Binder edits against a 2'-5' RNA ligase family protein

The target was a 2'-5' RNA ligase family protein from Micrococcaceae, or possibly one domain of it. Its binding site spanned strands, loops and helices, and its partner was a helical minibinder of 74 residues.

Target sequence: MRSIELVFDSSTDALVRADWARLEAAGLPSLAAHTSPSNSPHITLAAGLDLQAAQEGPWQMLPVDVVFSGAIVFPAGAGRYVLARSVLLTPGLLDLHATLHRDLGGALPLTLPGAWTPHVTISRRIPGHQLGAAMDLLDLRVEGSCTAARLWDSSTKTVTLLGGAAWEGRPEPRPTG

Starting binder: REAREKLKELLDKYADEQEDDEDADFLYELFDNPTNPEDLLEYAAIFIQYLDEMKDPEFLQKAVEIFAELAEED

Here is the predicted structure of the unmutated complex.
Amino acid sequence: MRSIELVFDSSTDALVRADWARLEAAGLPSLAAHTSPSNSPHITLAAGLDLQAAQEGPWQMLPVDVVFSGAIVFPAGAGRYVLARSVLLTPGLLDLHATLHRDLGGALPLTLPGAWTPHVTISRRIPGHQLGAAMDLLDLRVEGSCTAARLWDSSTKTVTLLGGAAWEGRPEPRPTG
Amino acid sequence: REAREKLKELLDKYADEQEDDEDADFLYELFDNPTNPEDLLEYAAIFIQYLDEMKDPEFLQKAVEIFAELAEED
């Protein structure tokens, strides 16, 4: 599966990682338990099996402001859920997403304009009875910034920078070759 | 109906084996979305293509069997 993702500036990245750390410290399922170098806070713009990422996407529109407002859950089977911060559909973010999808082929239906619910994942496959405790640890209204876009390919486990200015203080060191 | 439930059960088993796999989240959104039979058949085909790309022959075989059942309920 390939996905096109927005990533954050240093302060917004740290805010989401702090959410992950607070859930872990409370004994709740958390993304902080995942040590993969590719495990970074992100907003998925598009996902698909044959997703074709153009290098000339809408990335000149970066940076864009983001507003986290409230929480949202998605089903994850067997009485479990994805818990995420809900992201407001601000004009800047909407324009970026729509511009991306004008020439993009192979995107899954729920990532398309009109069906897209922007979010940043806090916990995957959390039991329903733990949702309240998890939400109590979140400051449900915060502002941030997206500064870069990346392509994630789960079949090859690769990350490719698509555009914008990657945050240099990111936990993963710069590649030497 | 019955084939949709089998498909969801297969996805549940797959997701239990893939603890860190955000891909399962996208697939869950597909299967929980419309009740339209044409969309469900398309989503099953997407799952089959996904399992083939991930080189998972056991789950792939089960998904193909469910797809055949979906096509016959037509």

All structures and binding outcomes came from computed models of the complex, not from measurement.

At the start, the binder's second helix laid Phe26 against target Met1, Thr44, Ala47 and Leu108, while its third helix met target Met1, Leu49 and Ser155. Binder Asp16 and Asp25 formed salt bridges with target Arg125 and Arg124, respectively.

1. With E53Q, predicted binding came out stronger than for the starting design. In the binder's third helix, Glu53 had hydrogen-bonded to the backbone of target Met1 and rested against Ser155. Gln53 kept that bond, left Ser155 and added a bond to the target's Leu49 backbone, while binder Gln49 lost its bond to target Asp50. An amide can donate hydrogen bonds as well as accept them, which probably suited the exposed backbone. This candidate became the working design.

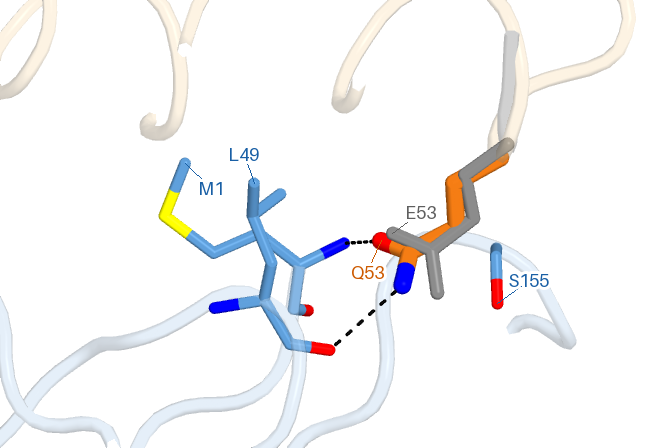
E53Q beside target Met1, Leu49 and Ser155, with the old side chain gray, the new one orange and target residues blue. In every panel, a dashed line is a polar contact in that particular model; the discussion ignores those that don't recur across predictions.

2. Benchmarked against the working design, D20E+L30E ranked lower for predicted binding. Binder loop residue 20 stayed against target His34 and gained a hydrogen bond to the Thr35 backbone. In the second helix, Leu30 had only grazed target Leu108, Pro109 and Leu110, whereas Glu30 pressed on the latter two and bonded to the Leu110 backbone. A charge on that nonpolar patch may have outweighed the new bonds, though this candidate did not separate the edits.

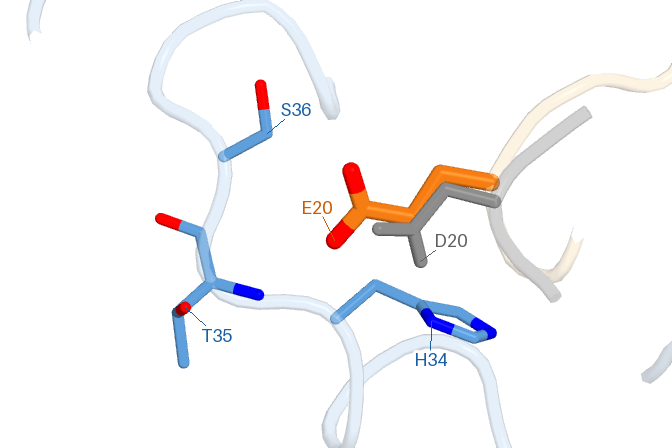
D20E beside target His34, Thr35 and Ser36.

3. For D20Y+Y28F+M54S, predicted binding deteriorated. Binder residue 20 moved from target His34 to Arg124 and Arg125. Phe28, in the second helix, retained target Ala76 and Gly77 but lacked the tyrosine's Pro75 contact and Arg125 hydrogen bond. In the third helix, Ser54 gave up methionine's packing against target Ser154 and Ser155, and binder Tyr50 and Gln53 also lost contacts. Loosening of that helix was one plausible cause.

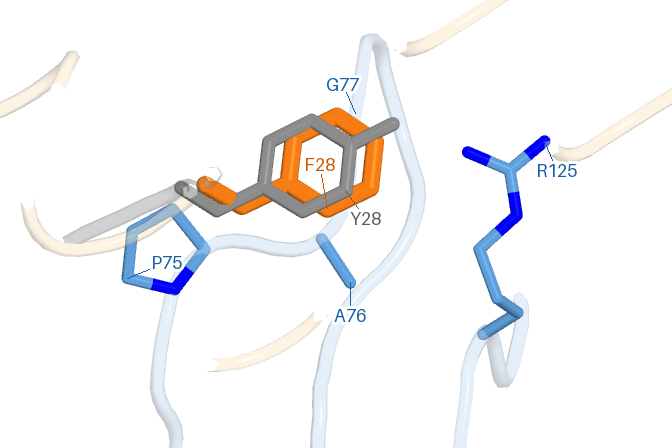
Y28F beside target Pro75, Ala76, Gly77 and Arg125.

4. Relative to the working design, D12H+E19R+Y28D made a far poorer predicted binder. Binder Asp12 and Glu19 had scarcely reached the target, but Tyr28 had covered target Pro75, Ala76 and Gly77. Trading that ring for a small carboxylate may have been costly, although the candidate could not be placed reliably enough to tell.

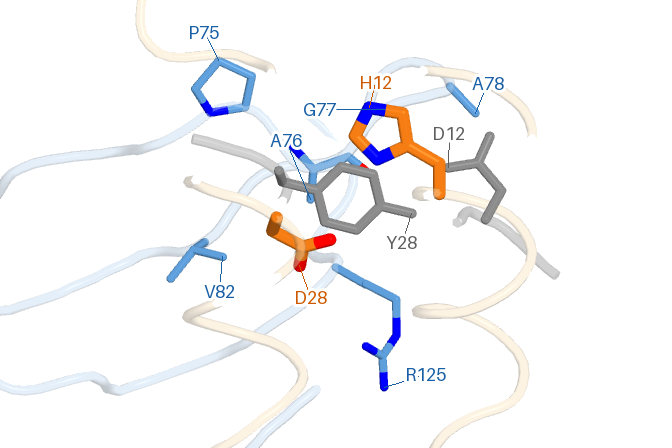
Y28D and D12H near target Pro75, Ala76, Gly77, Ala78 and Arg125.

5. The binder bearing E22N was predicted to engage the target less tightly than the working design. Glu22, early in the second helix, had hydrogen-bonded to target His42 while lying near the like-charged Glu5. Asn22 instead touched and bonded to target Arg124. Relief from repulsion apparently did not repay the loss of glutamate's reach or charge.

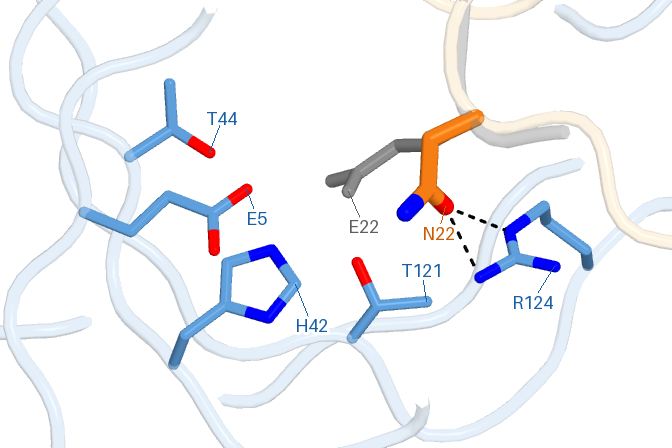
E22N among target Glu5, His42, Thr44 and Arg124.

6. Tighter binding was computed for E19P+D21N+E29R. Binder loop residues 19 and 21 had made little or no target contact, but Pro19 and Asn21 both hydrogen-bonded through their backbones to target Arg124. In the second helix, Arg29 preserved glutamate's packing against target Phe74 and Leu110 and added a bond to Thr117. A better-organized loop and arginine's longer reach could each have helped. All three edits entered the working design.

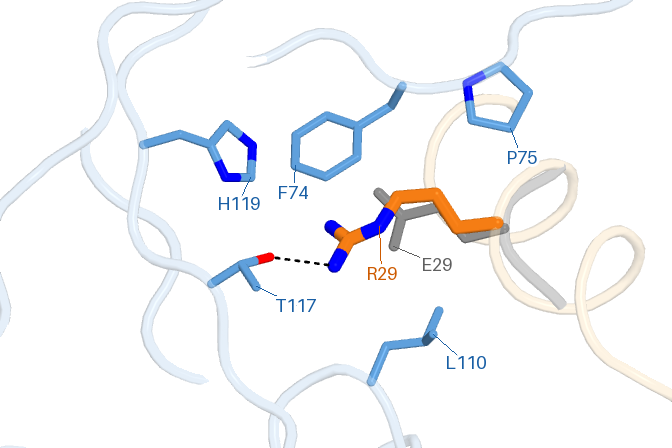
E29R beside target Phe74, Leu110 and Thr117.

7. With M54F, modelled binding came out weaker than for the working design. Phe54 lay against target Ser154 and Ser155, as methionine had, while binder Glu22 lost its bond to target His42. The local contacts did not explain the decline, though a rigid ring may have fitted this loop less well than a flexible chain.

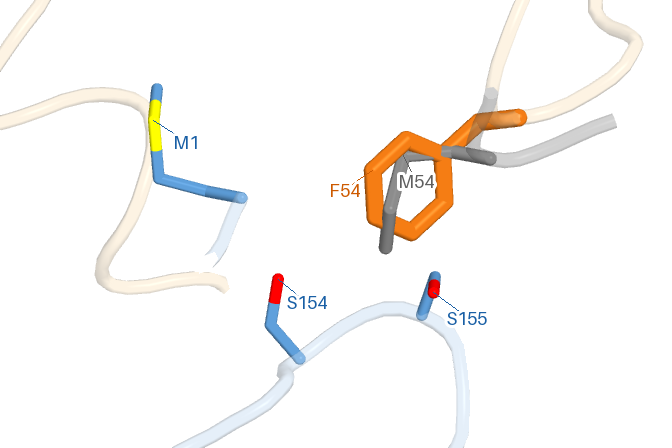
M54F beside target Met1, Ser154 and Ser155.

8. Set against the working design, D20E+Y28F ranked higher for predicted binding. Binder Glu20 retained target His34 and, being longer than aspartate, reached the Thr35 backbone with a hydrogen bond. Phe28 kept target Ala76 and Gly77 but left Pro75, and binder Glu22 lost its bond to target His42. Tyr28 had by then stopped bonding to target Arg125, so its hydroxyl may have been dispensable. Each edit had appeared in a weaker candidate, suggesting that companion edits or the surrounding sequence mattered. Both were carried forward, their separate contributions unknown.

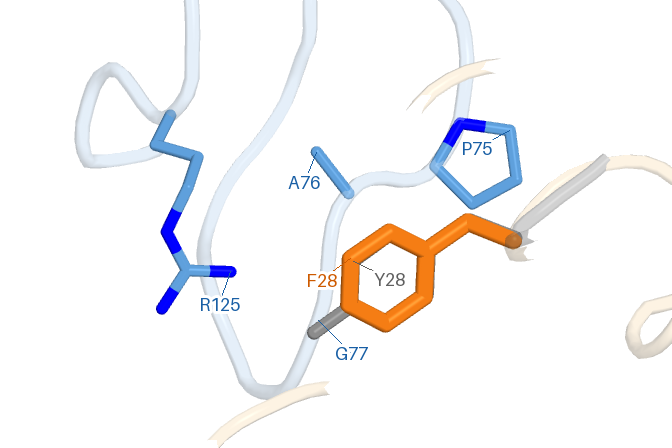
Y28F near target Pro75, Ala76, Gly77 and Arg125.

9. For K8E+L10I+I46V, computed binding deteriorated sharply. Binder positions 8 and 10, in the first helix, had no stable target contact before or after. In the third helix, residue 46 shifted from target Leu108 to Met1 and Leu49, which binder Tyr50 ceased to touch. Binder Phe26 also lost target Thr44. Despite some new contacts elsewhere, the smaller valine may have disturbed this packing, or the other edits may have unsettled the fold.

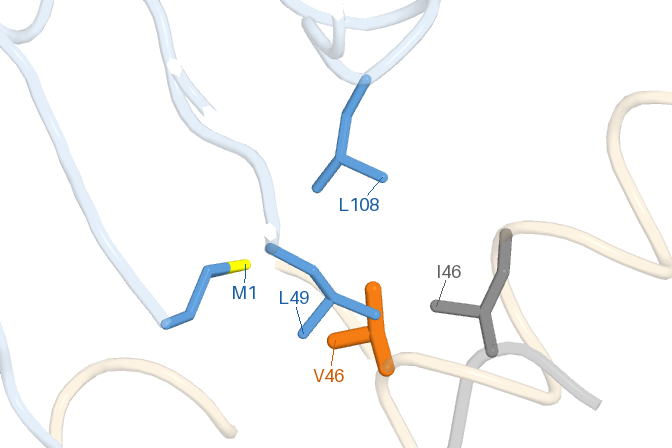
I46V beside target Met1, Leu49 and Leu108.

10. Compared with the working design, L30E+E42D+E72A made a poorer predicted binder. Binder Leu30 had rested on target Leu110; Glu30 spread across Leu108, Pro109 and Leu110 and bonded to the Leu110 backbone. Binder Ile46 lost target Leu108, while binder Asp12 gained a salt bridge to target Arg80. Binder positions 42 and 72 stayed outside the interface, which pointed toward L30E.

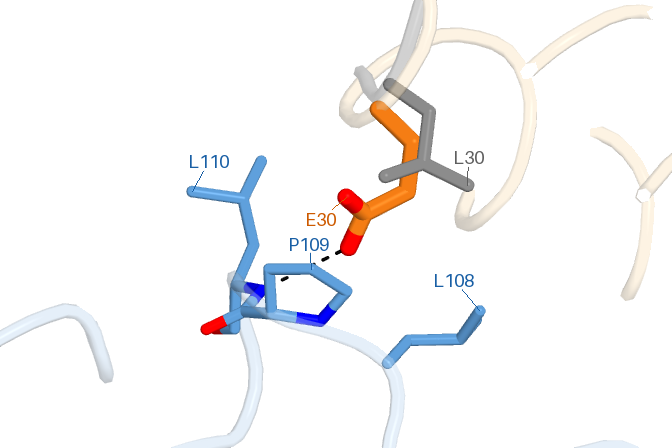
L30E beside target Leu108, Pro109 and Leu110.

11. The binder bearing L30E alone was predicted to engage the target far less tightly than the working design. Glu30 again touched more of the target's Leu108 to Leu110 patch than leucine had and made the same backbone bond, while binder Glu22 drew near target Glu5. Here the loss belonged to a single edit. Stripping water from a carboxylate against nonpolar side chains probably cost more than the added contacts returned.

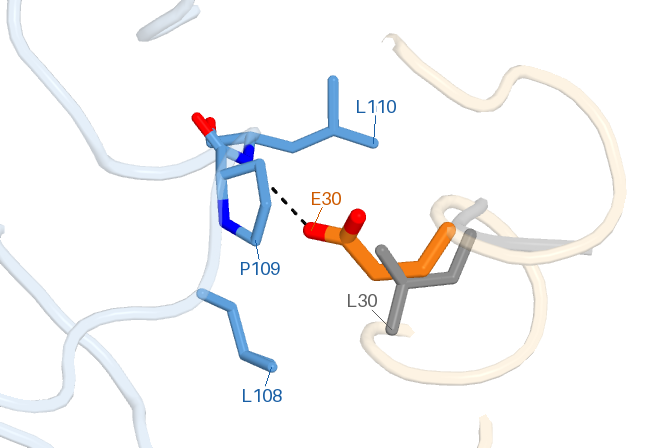
L30E with target Leu108, Pro109 and Leu110.

12. Much weaker binding was computed for E17K+Q49E+D52E. Of these binder positions, only Gln49 in the third helix had held a steady contact, against target Leu49. Glutamate there might have been disfavored beside that leucine and the acidic target Asp50, but no dependable model of the complex emerged to support this.

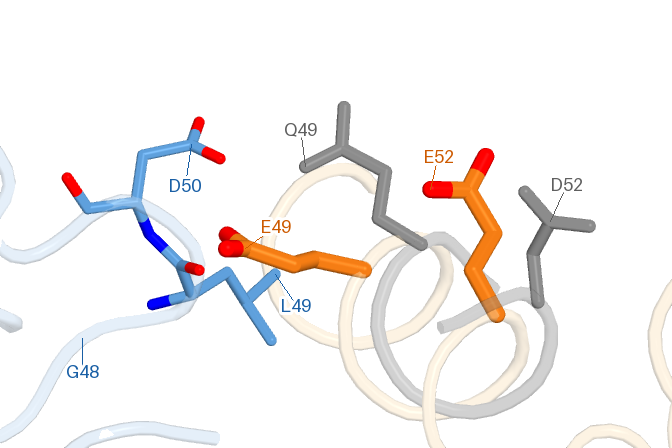
Q49E and D52E, laid onto the earlier design's pose, near target Gly48, Leu49 and Asp50.

13. With L30E+V64K, predicted binding came out far weaker than for the working design. Binder Glu30 added target Pro109 to leucine's Leu110 contact and again bonded to the backbone. Position 64, in the binder's fourth helix, remained outside the interface. The misplaced charge at position 30 seemed enough to account for the loss.

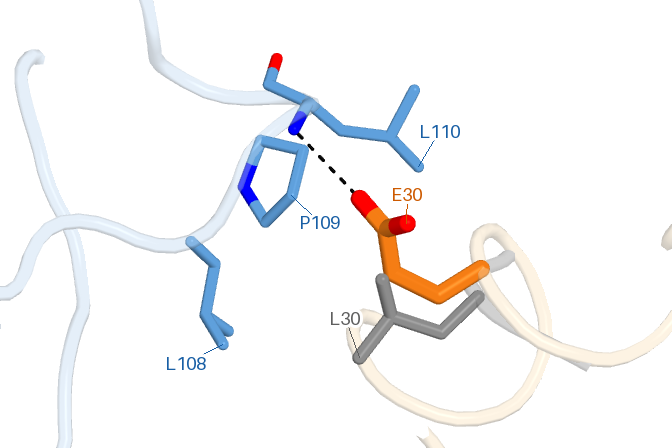
L30E near target Leu108, Pro109 and Leu110.

14. Benchmarked against the working design, E65V ranked about equally for predicted binding. Neither glutamate nor valine at this fourth-helix position made lasting contact with the target, which probably explained the tolerance. The edit was not retained.

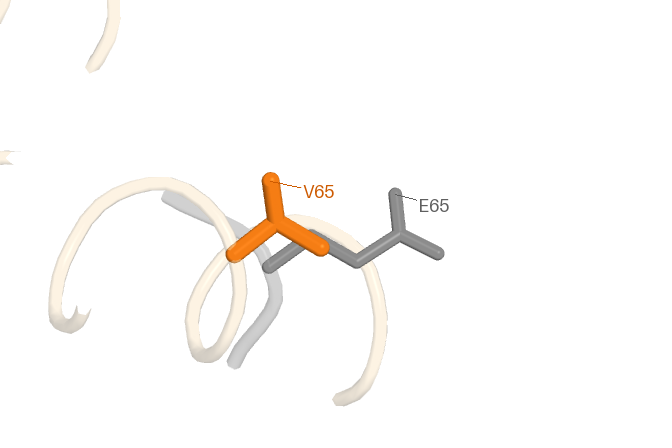
E65V, with no target residue close enough to be drawn.

15. For N21K, modelled binding deteriorated greatly. Binder Asn21 had bonded through its backbone to target Arg124, and the lysine candidate had no trustworthy placement. A positive charge may have repelled that arginine, or the loop may have needed a turn that asparagine and aspartate adopt more readily.

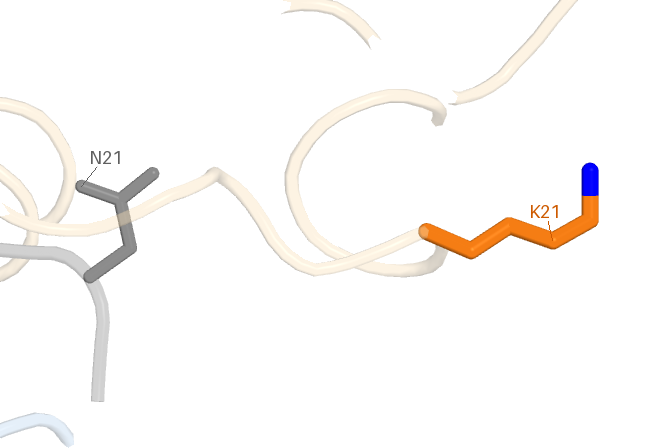
N21K laid onto the earlier design's pose, with no target residue close enough to be drawn.

16. Relative to the working design, E22F+F28E+Y50D made a far poorer predicted binder. Binder Glu22 had lain against target Arg124, Phe28 against target Ala76 and Gly77, and Tyr50 against target Met1 and Leu49. Replacing both rings with acids plausibly removed nonpolar packing, but the new arrangement was uncertain and no edit could be singled out.

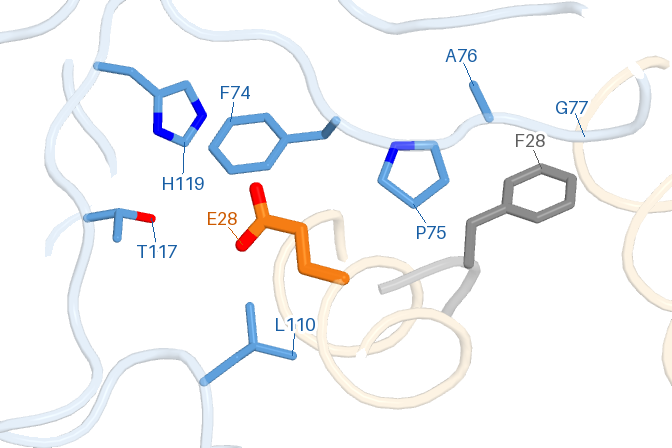
F28E, laid onto the earlier design's pose, near target Phe74, Pro75, Ala76 and Gly77.

The best design was candidate 8, which carried E19P+D20E+D21N+Y28F+E29R+E53Q. Its interface was modelled with confidence, and it ranked far above the start for predicted binding.

Final binder: REAREKLKELLDKYADEQPENEDADFLFRLFDNPTNPEDLLEYAAIFIQYLDQMKDPEFLQKAVEIFAELAEED

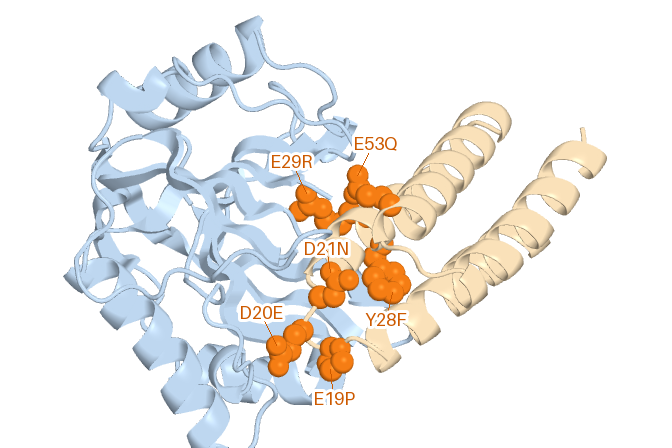
The final complex, with the target pale blue, the binder pale orange and side chains that differ from the start as orange spheres.

The predictions favored a binder that met the target's arginines with acids: Asp12 paired with target Arg125, Asp16 with Arg80 and Arg125, and Asp25 with Arg124. The preferred binder loop, Pro19, Glu20 and Asn21, offered its backbone to target Arg124 and reached His34 and Thr35. Glutamate was preferred to asparagine at binder position 22, and glutamine to glutamate at 53, where the amide met target backbone.

Elsewhere the favored design relied on packing. It set aromatic Phe26 and Tyr50 around target Met1, Phe28 on target Ala76 and Gly77, and a flexible Met54 on target Ser154 and Ser155. The long Arg29 chain and aliphatic Leu30 and Ile46 covered target Phe74, Leu110 and Leu108. The predictions most clearly disfavored glutamate at binder position 30 and lysine at 21, followed by phenylalanine at 54. Acids at 28, 49 or 50 and smaller residues at 46 or 54 also appeared in weaker candidates, though only alongside other edits.